# Side-chain replacements in a minibinder against AIG2-like protein D

The target is AIG2-like protein D from Arabidopsis thaliana.

Target sequence: MSGTVTMHSVFVYGSLMADDVVRLLLNRIPQTASATLPDFHRFSIKGRVYPAIIPAKSDKVSGKVLFGITDDELNVLDEFEDVEYERENVQVLLTDSSDEKLQTKTYVWAKKDDPDLYGTWDFEEWKQLHMEGFLKMTKEFAEELNLPKSEI

Starting binder: SDEEAKKQYEEIEKIIGQMEKAAESGASNEKLLSLLDKLIKVAGQMSRAMQELHDYLKNTDKSKKKKVLRLIRRILIRIFFRYYPVIQQ

Modelled complex:
Amino acid sequence: MSGTVTMHSVFVYGSLMADDVVRLLLNRIPQTASATLPDFHRFSIKGRVYPAIIPAKSDKVSGKVLFGITDDELNVLDEFEDVEYERENVQVLLTDSSDEKLQTKTYVWAKKDDPDLYGTWDFEEWKQLHMEGFLKMTKEFAEELNLPKSEI
Amino acid sequence: SDEEAKKQYEEIEKIIGQMEKAAESGASNEKLLSLLDKLIKVAGQMSRAMQELHDYLKNTDKSKKKKVLRLIRRILIRIFFRYYPVIQQ
Repeated sequence: MSGTVTMHSVFVYGSLMADDVVRLLLNRIPQTASATLPDFHRFSIKGRVYPAIIPAKSDKVSGKVLFGITDDELNVLDEFEDVEYERENVQVLLTDSSDEKLQTKTYVWAKKDDPDLYGTWDFEEWKQLHMEGFLKMTKEFAEELNLPKSEI
Repeated sequence: SDEEAKKQYEEIEKIIGQMEKAAESGASNEKLLSLLDKLIKVAGQMSRAMQELHDYLKNTDKSKKKKVLRLIRRILIRIFFRYYPVIQQ
């Protein structure tokens, strides 16, 4: 008999803004809302096609919130983000709801002084140039995640 | 640089191939750990899949071939995400 079902929200700003990526990972598309995360900057990363965010005073990141994320789904997202990111609690502004404040989770780049971070990452450019290849890799990840575990 | 990343990826790919071959032929946990340690050093990062394989090989007397190969596969998938621009070339 389960006692509590915890539902999370997650602010996303990179590949997880693409519905097709989320569908592959979660087998559904959660309810979403447009949002901004103040006092962060969204960087490109040398040699990678996906972005990183780091605190940056007076800057902001446009993205969206995924609502109704279960504990199991949050574990999938943690596995997908791996060790390069740390999950943190942040406050975002819901841009379609008169900038209503929302406490939510997001994935912040783990290496705060990383010299590989540069410029500003662009979602439309990523969709145009990289999304197709990224989806193939995401499909491989999701398929491997769903295989039965061999624990003895 | 792009040349350095490509060289790094080629070395990583070589080590992963050696790990797969070793696992398929039933190599010892010591041999697999040696290859994994080399991989971690070249990659400069210990992904979750690398940590899980490392822990499994250290804490299990008789590792199961299927599980080792699955964890190597998970390591490879993470490498694909990280080195995607080089792999496209």

All structures and binding outcomes here come from computed models of the complex, not from measurement.

## Design 1

The binder takes glutamate in place of Arg82, which lies against target Arg48, and serine in place of Tyr84, which covers target Val49, His130, Gly133 and Met137. Computed binding goes down sharply, and the starting binder remains the incumbent. Ser84 reaches only target Met137, while Glu82 sits near the like-charged target Glu84. Lost packing and repulsion may both contribute.

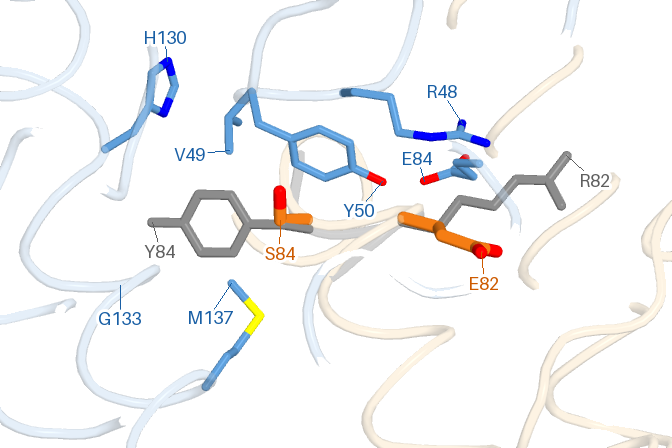
Glu82 and Ser84 near target Arg48, Glu84 and Met137, with old side chains gray, new ones orange and target residues blue. Throughout, dashed lines are the polar contacts of just the one model drawn; the text goes by what most predictions agree on, which may be fewer bonds.

## Design 2

Asparagine goes in place of Arg70, a salt-bridge partner of target Glu144, and tyrosine in place of Phe81, which nestles among target Phe80, Phe134, Met137, Thr138 and Phe141. The pair comes out far behind in the prediction. Asn70 hardly reaches the target, while Tyr81 trades some aromatic packing for hydrogen bonds to target Thr138. The shortened reach at position 70 is a plausible cost.

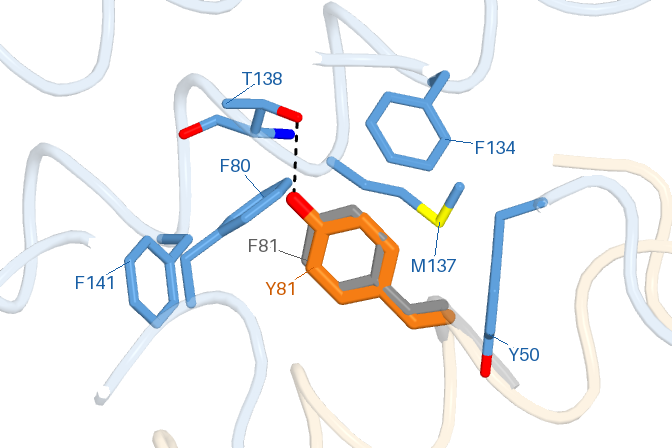
Tyrosine in place of Phe81, near target Phe134, Met137 and Thr138.

## Design 3

Histidine stands in place of Arg70, which pairs with target Glu144 and bonds to the backbone of target Leu147 and Pro148. The modelled interaction gets stronger, making this the incumbent. His70 hydrogen-bonds to target Glu144 and rests against it, Leu147 and Ile152. A compact polar ring probably suits this spot by combining bonding with close packing.

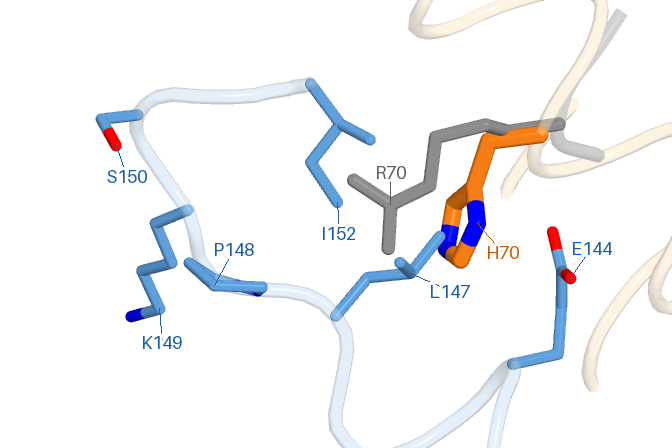
Histidine in place of Arg70, near target Glu144, Leu147 and Ile152.

## Design 4

This design has arginine in place of Ala5, which lacks a lasting contact, and lysine in place of Arg48, which engages target Glu79 and Asp82. Computed binding holds about level, so the incumbent stays. Arg5 meets target Gly47 but nears the positive target Arg48. Lys48 exchanges the Glu79 salt bridge for a bond to the backbone of target Asp78. Gains and losses may cancel.

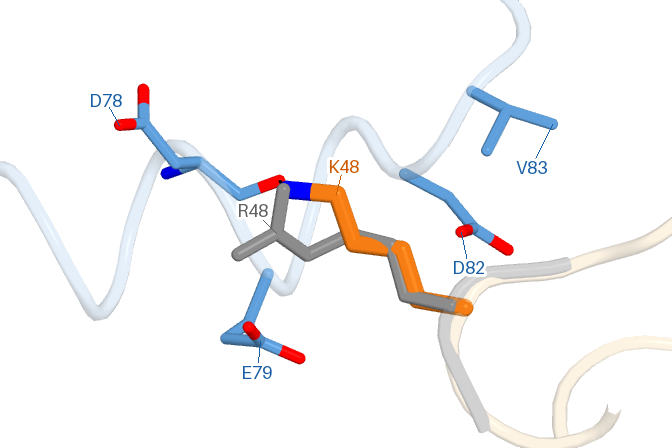
Lysine in place of Arg48, near target Asp78, Glu79 and Asp82.

## Design 5

Histidine goes in place of Arg73, salt-bridged to target Glu140, and valine in place of Arg82, which leans on target Arg48. The combination is computed to be unfavorable. His73 bonds to target Glu144 instead, and Val82 only grazes the surface. Shortening either side chain could be responsible.

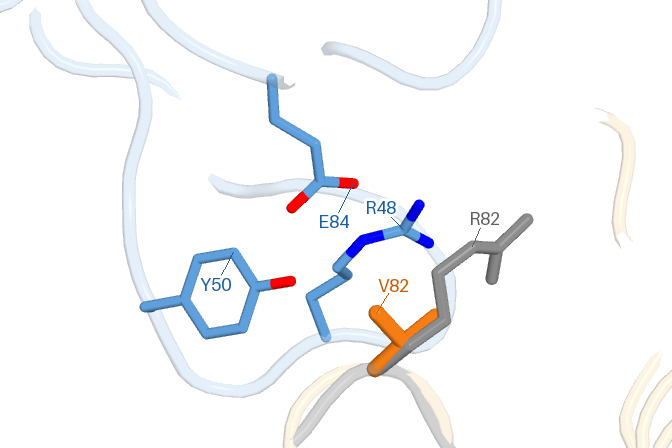
Valine in place of Arg82, near target Arg48, Tyr50 and Glu84.

## Design 6

The replacements are phenylalanine in place of Gln45, which brushes target Glu84, and leucine in place of Tyr84, which spans target Val49, His130, Gly133 and Met137. The prediction is roughly a tie, and neither is kept. Phe45 finds no steady partner, while Leu84 contacts target Gly133 and Phe134. Hydrophobic bulk may be enough at position 84.

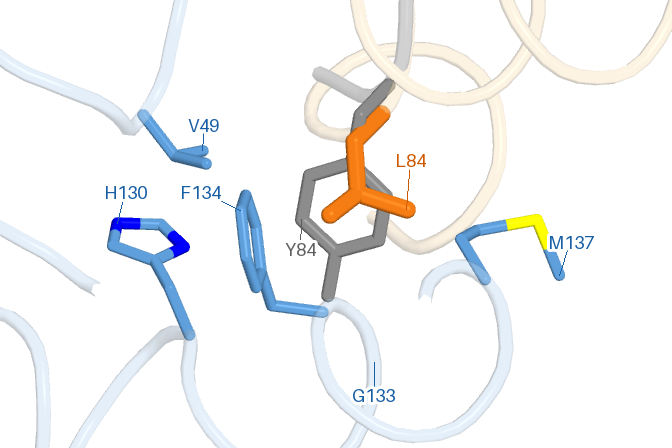
Leucine in place of Tyr84, near target Gly133, Phe134 and Met137.

## Design 7

Lysine appears both in place of Ser34, which has no stable target contact, and in place of Arg48, which holds target Glu79 and Asp82. The modelled interaction barely changes, and the incumbent stands. Lys34 stays unengaged. Lys48 keeps the Glu79 salt bridge this time, suggesting that either positive side chain suits this acidic patch.

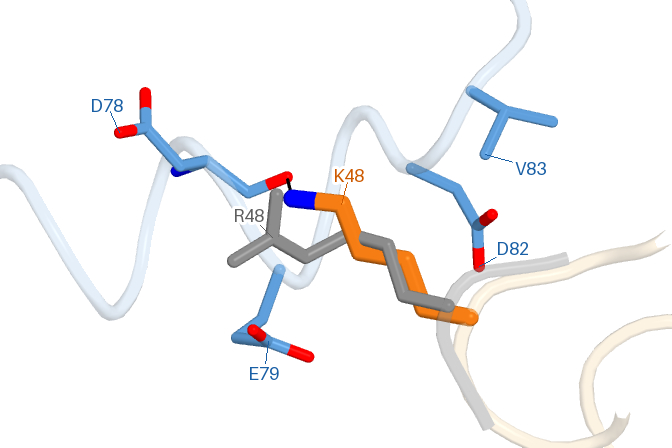
Lysine in place of Arg48, beside target Glu79 and Asp82.

## Design 8

Aspartate goes in place of Lys64, which skims target Ile152, and arginine in place of His70, which touches target Glu144, Leu147 and Ile152. Computed binding goes down. Asp64 has no lasting contact, and Arg70 forms a salt bridge with target Glu144 without packing against it. This fits the advantage of histidine in design 3, though Asp64 may also matter.

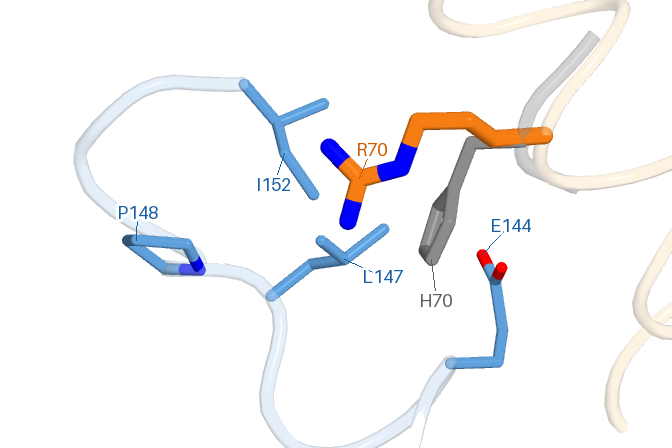
Arginine in place of His70, near target Glu144, Leu147 and Ile152.

## Design 9

The binder carries tyrosine in place of Phe81, seated in the hydrophobic patch around target Phe134, and glutamine in place of Arg82, next to target Arg48. The pair is computed to be about neutral and is not retained. Tyr81 bonds to target Thr138 but leaves Phe141, perhaps an even trade. Gln82 still meets target Arg48, without the charge repulsion.

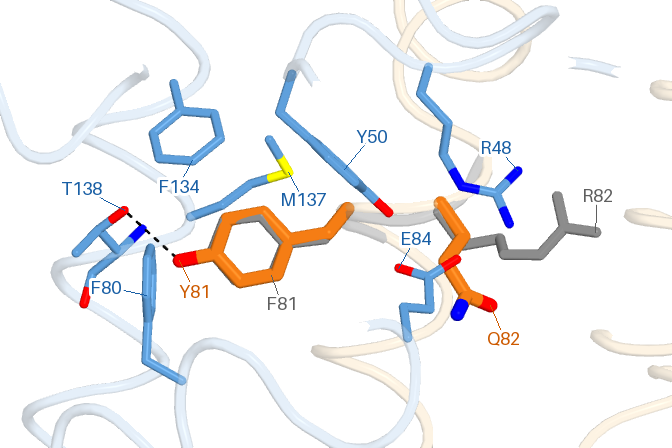
Tyr81 and Gln82 replacements near target Arg48, Phe134 and Thr138.

## Design 10

Tyrosine stands in place of His70, bonded to target Glu144, and valine in place of Phe81, which reaches target Phe80, Phe134 and their neighbors. The modelled interaction gets much weaker. Tyr70 retains only target Ile152, and Val81 only target Met137 and Phe141. The lost hydrogen bond and an underfilled hydrophobic patch are both likely costs.

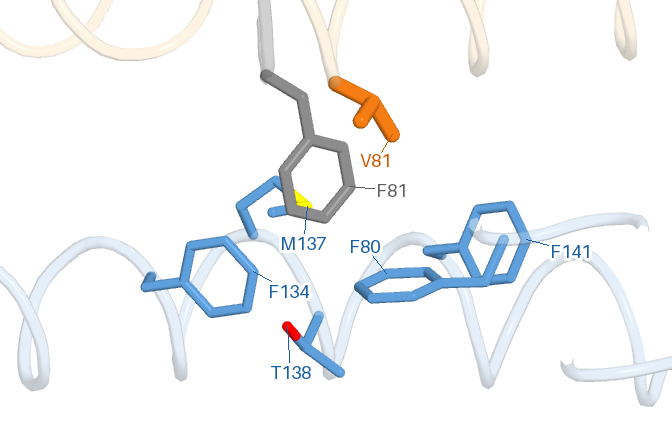
Valine in place of Phe81, near target Phe80, Met137 and Phe141.

## Design 11

Methionine goes in place of Arg48, salt-bridged to target Glu79, and tyrosine in place of Arg78, which pairs with target Asp82 and bonds to the nearby backbone. This design comes out behind in the prediction. Both new residues touch the acidic patch, but the salt bridges vanish, along with Arg78's hydrogen bonds. Packing alone seems a poor substitute for positive charge here.

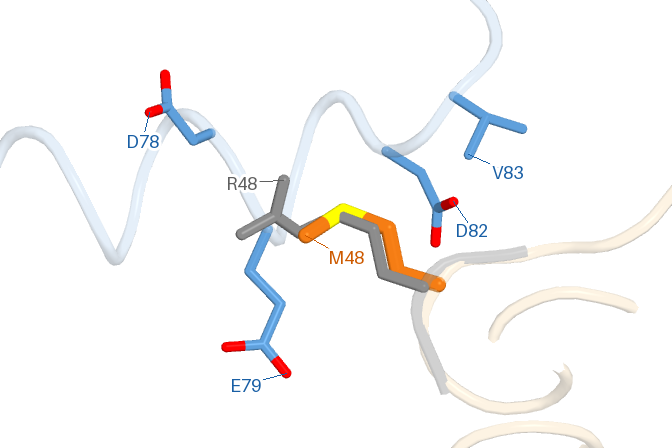
Methionine in place of Arg48, near target Glu79 and Asp82.

## Design 12

The sole replacement is tyrosine in place of Phe81, whose partners include target Phe80, Phe134 and Phe141. Computed binding is essentially unchanged, and phenylalanine stays. Tyr81 gains hydrogen bonds to target Thr138, apparently offsetting lost contact with target Phe80 and Phe141. That points to Asn70 as the main liability in design 2.

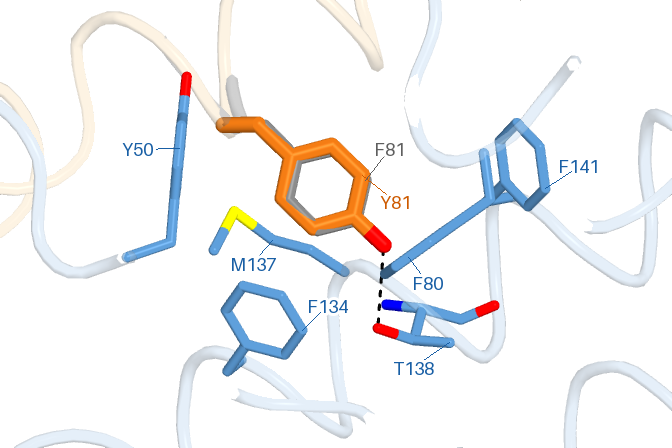
Tyrosine in place of Phe81, beside target Phe80, Thr138 and Phe141.

## Design 13

Arginine goes in place of the unengaged Ala5, and methionine in place of Arg74, salt-bridged to target Glu79. The pair is computed to be favorable, and both enter the incumbent. Arg5 touches target Gly47, while Met74 lies against target Phe141 and Glu144. A flexible nonpolar chain plausibly suits this edge of the hydrophobic patch, although neither replacement is tested alone.

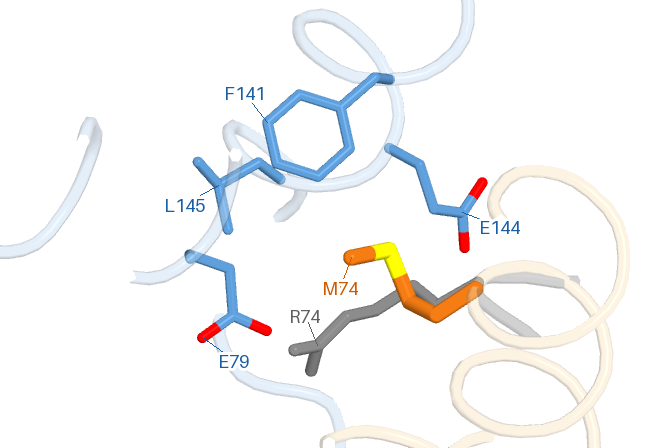
Methionine in place of Arg74, near target Glu79, Phe141 and Glu144.

## Design 14

Lysine stands in place of Met46, a loop residue in glancing contact with target Val83. The modelled interaction stays about as strong, leaving the incumbent unchanged. Lys46 makes the same faint contact, so the position is probably too peripheral to matter much.

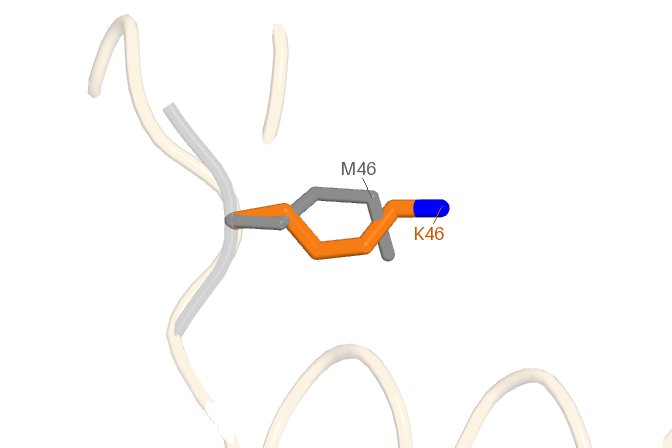
Lysine in place of Met46, with no target residue close enough to draw.

## Design 15

This design has histidine in place of Arg48, which contacts target Glu79, Asp82 and Val83, and serine in place of Phe81, set against target Phe80, Phe134, Met137 and Thr138. Computed binding drops steeply. His48 hydrogen-bonds to the acidic residues but loses the salt bridge, and Ser81 touches only target Met137. As in design 10, a small residue at 81 likely leaves the patch underfilled, though His48 may share the cost.

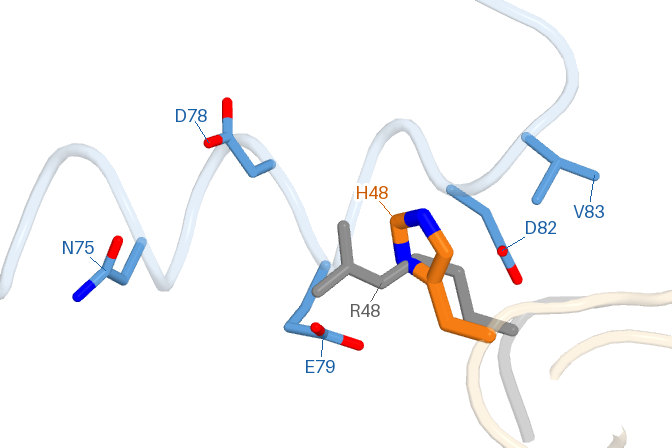
Histidine in place of Arg48, near target Glu79, Asp82 and Val83.

## Design 16

Lysine goes in place of Arg48, the partner of target Glu79 and Asp82, and tyrosine in place of Lys67, which has no steady partner. The design comes out slightly ahead in the prediction and becomes the incumbent. Lys48 bonds to target Asp78 and Asp82, and Tyr67 settles against target Ile152. Since earlier Lys48 designs are neutral, the added ring may supply the small gain, but its effect is not isolated.

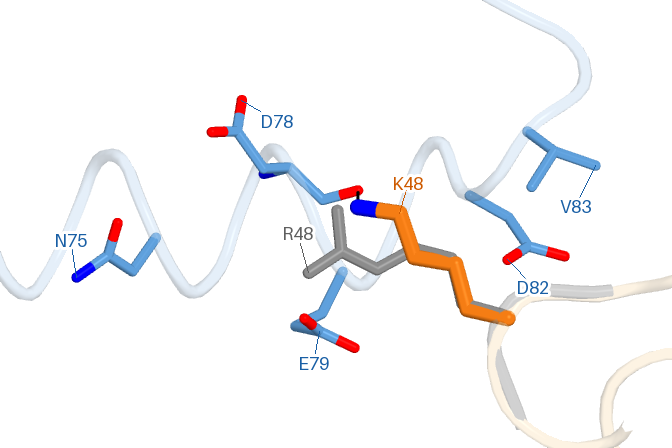
Lysine in place of Arg48, beside target Asp78 and Asp82.

## Design 17

Tyrosine appears in place of Arg5, which touches target Gly47, and in place of Met74, which rests on target Phe141 and Glu144. The result is computed to be strongly unfavorable. Tyr5 bonds to target Asp116 and Tyr74 to target Glu79, while binder Arg78 loses some contact with target Glu79 and Asp82. Crowding of Arg78 is possible, but the contacts do not clearly explain so large a drop.

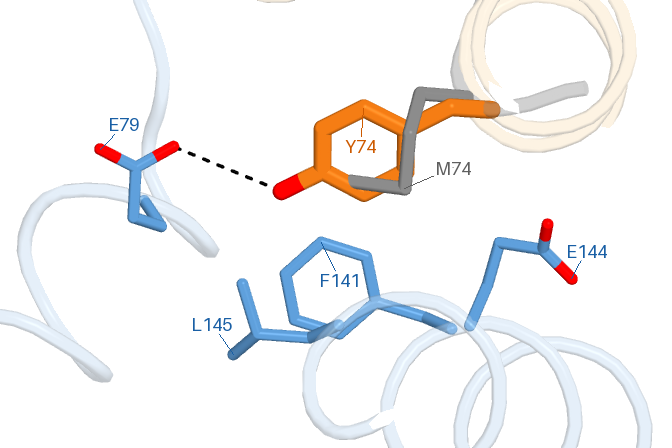
Tyrosine in place of Met74, near target Glu79, Phe141 and Glu144.

## What the predictions favor

Design 16 is the best overall, with predicted binding far ahead of the start and a confidently modelled interface. It carries the replacements Arg5, Lys48, Tyr67, His70 and Met74.

Final binder: SDEERKKQYEEIEKIIGQMEKAAESGASNEKLLSLLDKLIKVAGQMSKAMQELHDYLKNTDKSKKKYVLHLIRMILIRIFFRYYPVIQQ

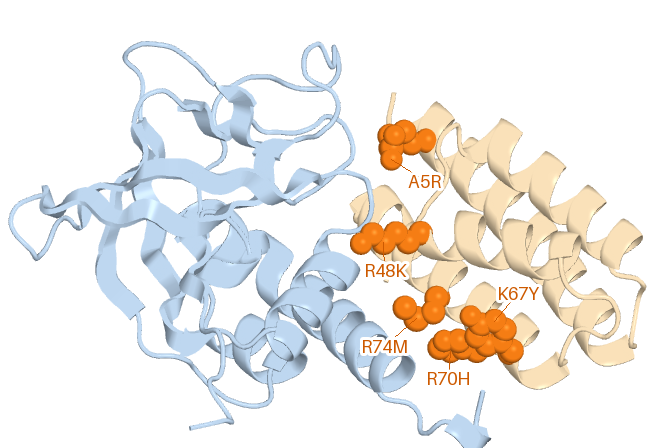
The final complex, with the target pale blue, the binder pale orange and side chains that differ from the start as orange spheres.

The binder's fourth helix and the following loop carry most of the interface. Against the target's hydrophobic surface around Phe134, Met137 and Phe141, the predictions favor phenylalanine or tyrosine at binder position 81, tyrosine or leucine at 84, and probably methionine at 74, beside the unchanged Ile77.

The target's acidic Asp78, Glu79 and Asp82 are best met by binder Arg78 and a lysine or arginine at 48. Histidine is favored at 70, where it both bonds to and packs against target Glu144, and tyrosine at 67 may add a little against target Ile152.

Designs fare worse in the predictions when they include small residues at 81 or 84, remove the positive charge from both 48 and 78, replace His70, or put tyrosine at both 5 and 74. Most of these cautions rest on paired replacements, so each residue's share is uncertain.